# Charge and packing at the surface of a CS domain

Where lysines and arginines lie among aromatic and aliphatic side chains, a binder faces competing demands. Acids can pair with the positive charges but are costly to strip of water, while hydrophobic groups pay off only where they fit. A CS domain-containing protein from Brachionus posed this problem for a 120-residue nanobody.

Target sequence: MEPIRPNYSFEENDKNVTFVLIIDDLKVKRKLSRKFQKYPINARVINQSFEEQSINFTIKSLNNSIVYQFLIKRLPTQIIVEKTKIKYDNNKIELILTKAETETWKPYVEYDFETINLIK

Starting nanobody: QVQLQESGGGLVQAGGSLRLSCAASGSDDDFDIMGWYRQAPGKQRELVAHSDEDDDTYYADSVKGRFTISRDNAKNTVYLQMNSLKPEDTAVYYCNADIIDDDGYRQTYWGQGTQVTVSS

Computed backbone of the complex, before any changes:
């Protein structure tokens, strides 16, 4: 099955960019020993590649075998890879990136970050 | 060092039953998910079943009603009871265990595999 790009929202401040991926029917559970820690129970992450200027996050739904891929081949600025966080909630996944520069990424939202490779 | 060791595979006639076991050792951490995958010749590895610590389970459609996953958390062991076996169930069966770490990354561990062969 070909991957599907999930719907998402974009949030930003001076330090961070958050992509909130909408993954319909995603179910999560809290860890028994750490009640704020959550993990997906009906999906499996198959790619979690975060690099200084690119991201590829891919998750497969176990219920219907849909593969969601959120890929940005070239980010507007570099990120601090070691500070990346992934948060799971019912129906959504947050990819929290720490920008290396304070430059806003807002101009790239209109083009779904896909035109960045052409601007180079 | 985490090690997963499968046992219980073998040759069985169609309609028969087998029980697979997988014991985990070498980890102080609880596993969020333990499960079973299988790989038939010429095919990709596929999920068969998995279970969290709270016995929430997911099964591939091809095995629902025939296979039952269970865990013995005190022994760090996961089981797969396979009933009404079909020649199509012939594969190498792999145990796996996952931990979602503090940053949200999936850490996964695999066993060596055990052969299940179902004769017609």
């Amino acid at each position: 099955m070909e991957p599907i790009r999930p719907n998402y929202s974009f949030e930003e401040n001076d330090k961070n960019v958050t992509f909130v991926l909408i993954i319909d029917d995603l179910k999560v559970k809290r860890k028994l020993s750490r009640k704020f820690q959550k993990y997906p129970i009906n999906a499996r992450v198959i790619n979690q590649s975060f690099e200084e200027q690119s991201i590829n996050f891919t998750i497969k739904s176990l219920n219907n075998s849909i593969v969601y891929q959120f890929l940005i081949k070239r980010l507007p600025t570099q990120i601090i890879v070691e500070k990346t966080k992934i948060k799971y909630d019912n129906n959504k996944i947050e990819l929290i990136l720490t920008k290396a520069e304070t430059e806003t990424w807002k101009p790239y939202v209109e083009y779904d970050f896909e035109t960045i490779n052409l601007i180079k | 060092q985490v090690q997963l060791q499968e046992s219980g595979g073998g040759l069985v006639q169609a309609g028969g039953s087998l029980r697979l076991s997988c014991a985990a050792s070498g980890s102080d951490d609880d596993f969020d998910i333990m499960g079973w995958y299988r790989q038939a010749p010429g095919k990709q590895r596929e999920l068969v079943a998995h279970s969290d610590e709270d016995d929430d389970t997911y099964y591939a459609d091809s095995v629902k009603g025939r296979f039952t996953i269970s865990r013995d958390n005190a022994k760090n062991t996961v089981y797969l009871q396979m009933n009404s076996l079909k020649p199509e169930d012939t594969a190498v069966y792999y145990c796996n265990a996952d931990i979602i770490d503090d940053d949200g990354y999936r850490q996964t561990y695999w066993g060596q595999g055990t052969q299940v062969t179902v004769s017609s």

Every structure and outcome here was computed, and none was measured at the bench. Residues are numbered sequentially along each chain, without an antibody numbering scheme. Each round mutated the current lead, initially the starting nanobody, and was compared with it.

## CDR1 and the aromatic contacts

Round 1, D32→S/I33→V in CDR1, was predicted to bind far more weakly. Binder D32 had formed a salt bridge with target K31, and both original residues had packed against target Y39. No reliable pose emerged for the variant, perhaps because it lost the charge and some packing together.

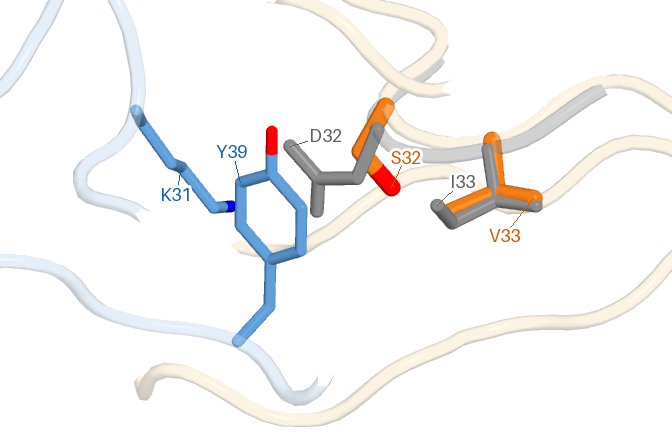
D32→S/I33→V laid onto the earlier pose near target K31 and Y39, with old side chains gray, new ones orange and target residues blue. Throughout, dashed lines are the polar contacts of just the one model drawn; the text follows the consensus of the predictions, so the two can differ.

Y58→W/Y105→D, in round 2, also gave much weaker predicted binding. Binder Y58 in CDR2 had only grazed target N63, whereas Y105 in CDR3 had rested on target Q48, F50 and I86. The variant could not be placed with confidence; an acid plausibly suited that largely nonpolar patch poorly.

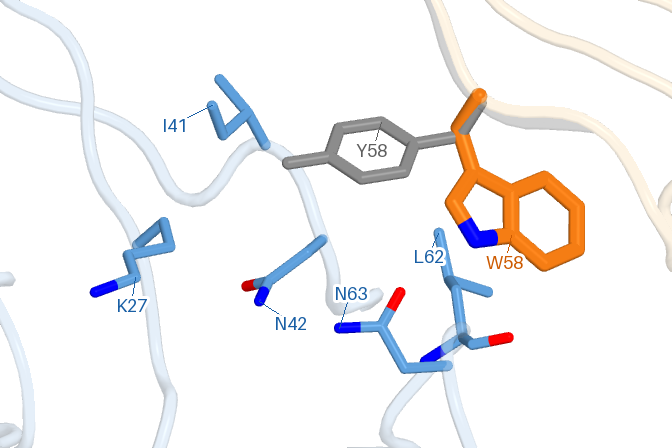
Y58→W laid onto the earlier pose near target I41, L62 and N63.

Round 3 tried Y58→N/Y105→T and was likewise predicted to bind far more weakly, again without a dependable pose. Threonine is uncharged but covers much less surface than tyrosine, so the missing ring may have mattered, although position 58 had changed too.

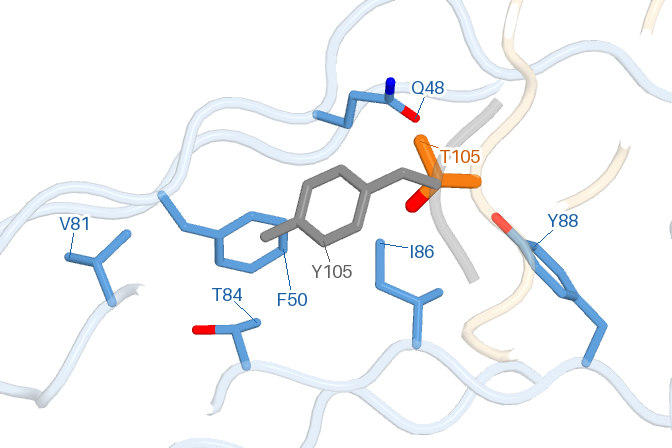
Y105→T laid onto the earlier pose near target Q48, F50 and I86.

## CDR2 and target K29

With D52→E/D54→N in round 4, predicted binding weakened sharply. Both CDR2 aspartates had formed salt bridges with target K29. E52 kept the hydrogen bond to target Y39 and reached I41, and N54 lay against target L32, but neither bridge survived. Contacts with target R44 and V45 also disappeared, suggesting a disturbance beyond the loop.

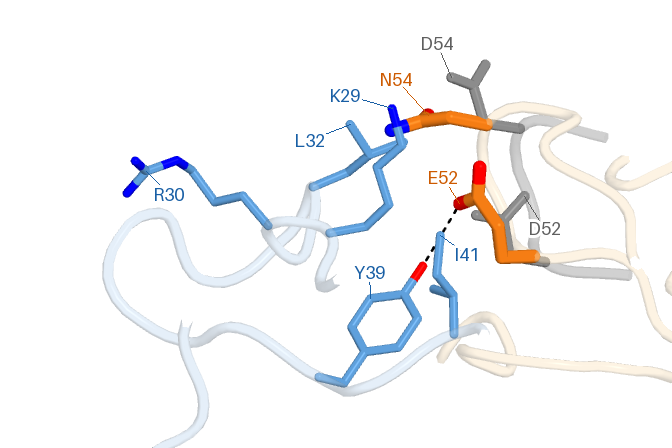
D52→E/D54→N beside target K29, L32, Y39 and I41.

Round 5, D52→Y/Y105→I, was predicted to bind more weakly. Y52 gave up the K29 salt bridge but packed against target K29, Y39 and I41, hydrogen-bonding to the I41 backbone in place of binder H50. I105 touched only target I86, leaving the Q48 and F50 contacts unfilled, which may have outweighed any gain in CDR2.

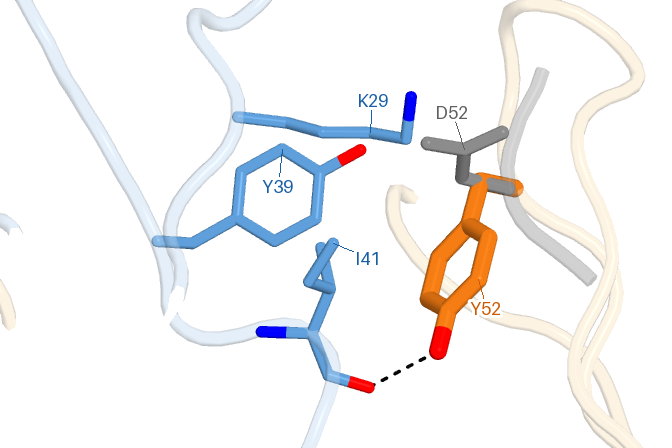
D52→Y beside target K29, Y39 and I41.

## Around target R44

Round 6 brought D103→N/R106→Q in CDR3, and the design was predicted to bind more tightly, becoming the current lead. Binder R106 had sat close to the like charge of target R44. Glutamine removed that pairing while keeping the hydrogen bonds to target V45 and Q48. N103 traded a salt bridge with target K85 for a hydrogen bond and preserved its backbone pairing with I86. Relief of repulsion was a likely benefit, though neither mutation was tested alone.

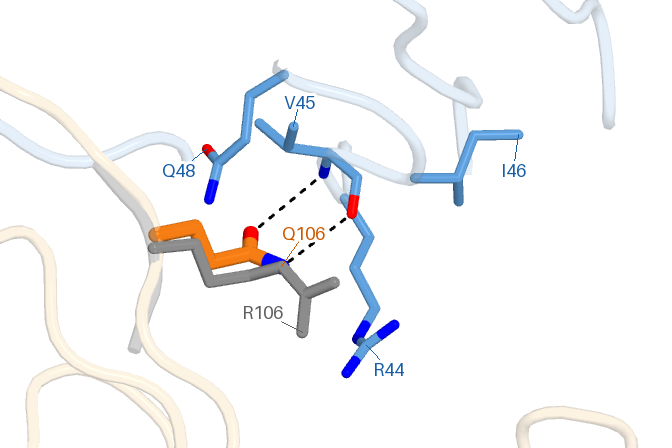
R106→Q beside target R44, V45 and Q48.

F31→K/D98→I, in round 7, left predicted binding about the same and was not kept. Binder F31 in CDR1 had merely brushed target K31, and its replacement made no lasting contact. In CDR3, I98 packed against target R44 where aspartate had formed a salt bridge, so that particular ion pair appeared replaceable.

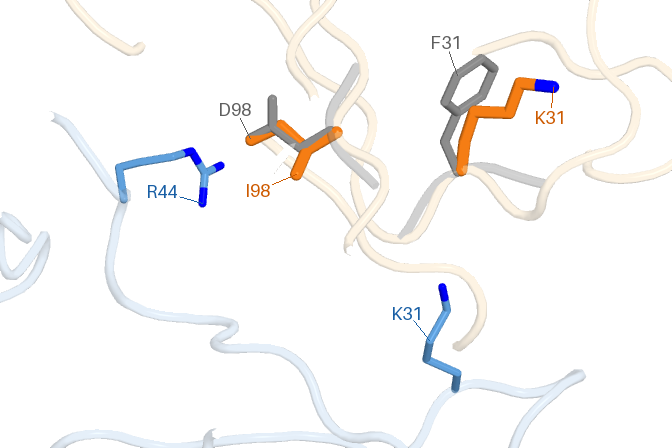
F31→K/D98→I near target K31 and R44.

Round 8, D32→R/I33→V, was predicted to bind more weakly. R32 lost the salt bridge to target K31 and, although it hydrogen-bonded to the target backbone at P40 and A43, brought a positive charge near R44. V33 packed on R44 instead of Y39. The pose shifted and binder D52 lost its bridge to K29, so the cost probably extended beyond local repulsion.

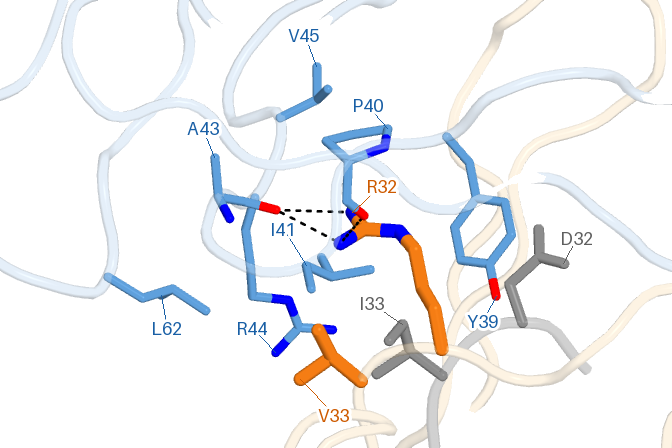
D32→R/I33→V beside target Y39, P40, A43 and R44.

## CDR3 and the neighbouring loops

Weaker predicted binding followed F31→L/Y105→H in round 9. L31 made no steady contact. H105 retained target F50 and I86 and hydrogen-bonded to the backbone of T84, but lost Q48, while binder I100 lost target P40 and Y88. The smaller, more polar ring seemed an incomplete substitute for tyrosine.

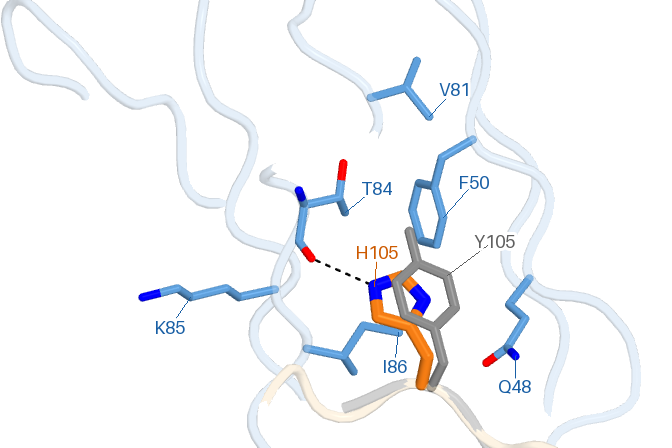
Y105→H beside target Q48, F50, T84 and I86.

The round 10 variant, D98→L/I100→Y, was predicted to bind more tightly and took over as the current lead. L98 replaced the salt bridge to target R44 with packing. Y100 lay against target Y39, P40 and Y88, as isoleucine had, and added a backbone hydrogen bond to K31 alongside the one to Q37. Because a similar swap at 98 had been part of a neutral pair, the broader ring at 100 was a plausible, but unproven, source of the gain.

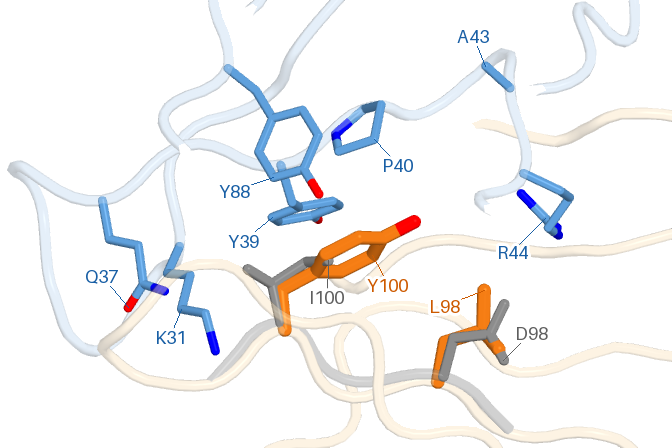
D98→L/I100→Y beside target K31, Y39, P40, R44 and Y88.

In round 11, L98→F/Y100→F was predicted to bind far more weakly, and no trustworthy pose was found. Phenylalanine may have been too bulky where leucine had met target R44. The hydrogen bonds of Y100 had used its backbone, so the contacts did not explain any need for its hydroxyl.

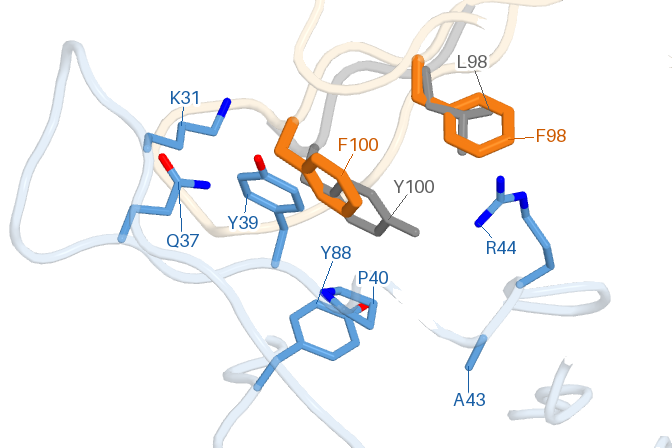
L98→F/Y100→F laid onto the earlier pose near target Y39, P40, R44 and Y88.

Predicted binding also dropped steeply with I33→K/Y105→S in round 12, leaving the pose uncertain. A charged side chain replaced the isoleucine that had packed on target Y39, and little serine replaced the ring over Q48, F50 and I86. Either change could have been costly.

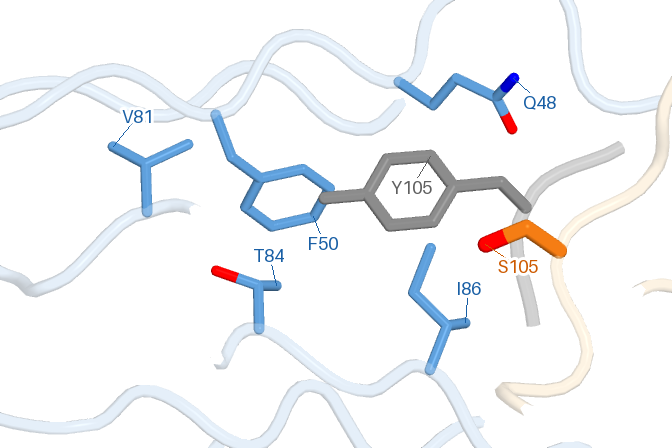
Y105→S laid onto the earlier pose near target Q48, F50 and I86.

Round 13, D54→E/I99→P, was predicted to bind much more weakly and yielded no convincing pose. Binder D54 had formed a salt bridge with target K29, while I99 had scarcely touched K31. The longer acid may have misplaced its charge, or proline may have distorted the CDR3 backbone.

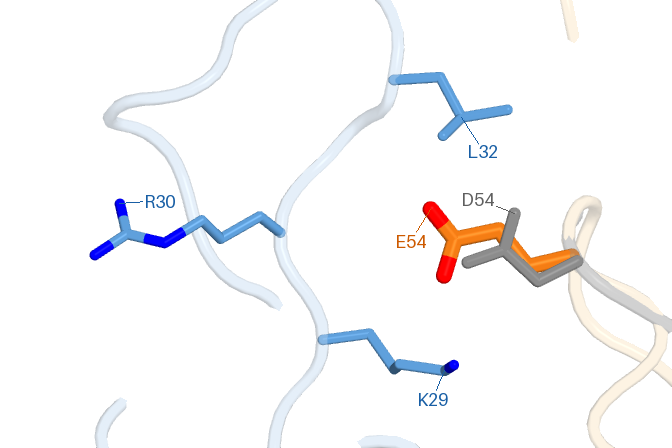
D54→E laid onto the earlier pose near target K29, R30 and L32.

## The basic side chains and the edge of the site

D52→Y/T108→D, in round 14, was predicted to bind more tightly and became the current lead. Y52 again exchanged the salt bridge for packing on target K29 and I41 and a hydrogen bond to the I41 backbone. In CDR3, D108 formed a salt bridge with target R44 where threonine had made no steady contact, and binder N96 and W110 also engaged that arginine. The contrast with round 5 suggested that Y105→I had been the liability there, although the backgrounds differed.

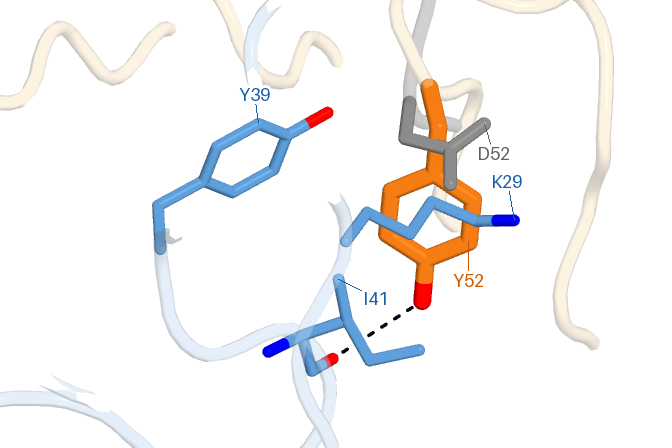
D52→Y beside target K29, Y39 and I41.

Round 15, D101→P/Y105→N, gave far weaker predicted binding. Proline, which lacks a backbone NH, lost the hydrogen bond that binder D101 had made to target Q37. N105 kept only target Q48. The backbone bonds from binder N103 and G104 to target I86 and Y88 vanished too, as though this stretch of CDR3 had peeled away.

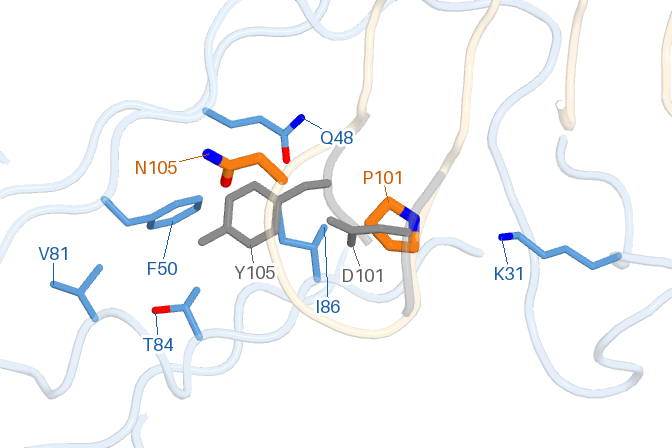
D101→P/Y105→N near target K31, Q48, F50 and I86.

With Y58→H/D101→E in round 16, predicted binding was essentially unchanged, and the current lead stayed. Neither residue at 58 held a steady contact, and E101 kept the backbone hydrogen bond to target Q37. The loss of the bond between binder N103 and target K85 had no evident cost.

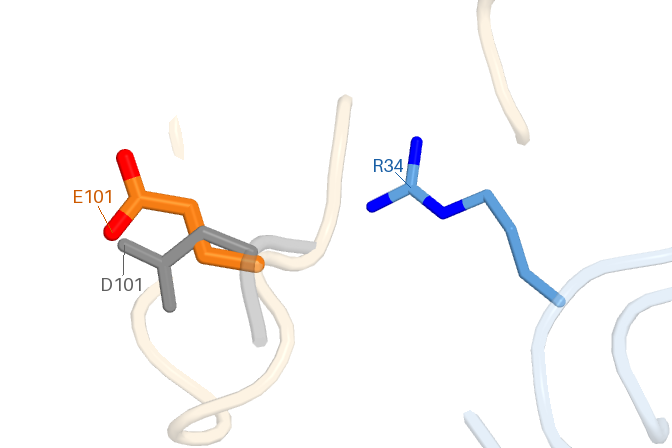
D101→E near target R34.

## What this target wants

The best design came from round 14 and carried D52→Y/D98→L/I100→Y/D103→N/R106→Q/T108→D. Its interface was modelled with confidence, and it was predicted to bind far more tightly than the starting nanobody.

Final nanobody: QVQLQESGGGLVQAGGSLRLSCAASGSDDDFDIMGWYRQAPGKQRELVAHSYEDDDTYYADSVKGRFTISRDNAKNTVYLQMNSLKPEDTAVYYCNALIYDDNGYQQDYWGQGTQVTVSS

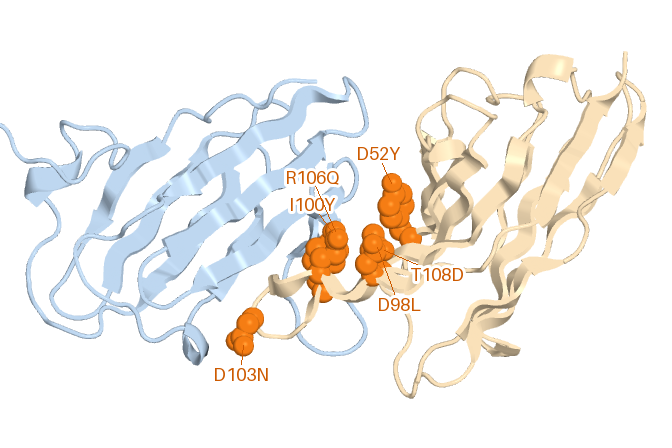
The final complex, with the target pale blue, the binder pale orange and side chains that differ from the start as orange spheres.

The predictions favored well-placed acids over acids everywhere: binder D32 facing target K31, D54 and D56 facing K29, and D108 facing R44. Near that arginine, they favored neutral glutamine at 106 and an aliphatic residue at 98. Packing came from binder I33 on target Y39 and from three tyrosines: Y52 on K29 and I41, Y100 on Y39, P40 and Y88, and Y105 on Q48, F50 and I86. Every variant that replaced Y105 was predicted to bind more weakly, making it the position most clearly worth preserving, though all mutations came in pairs.

The predictions also favored a CDR3 backbone able to hydrogen-bond to target K31, Q37, Q48, I86 and Y88. They argued against prolines at binder 99 or 101, phenylalanines at 98 and 100 together, smaller side chains at 105, and positive charges placed near target R44.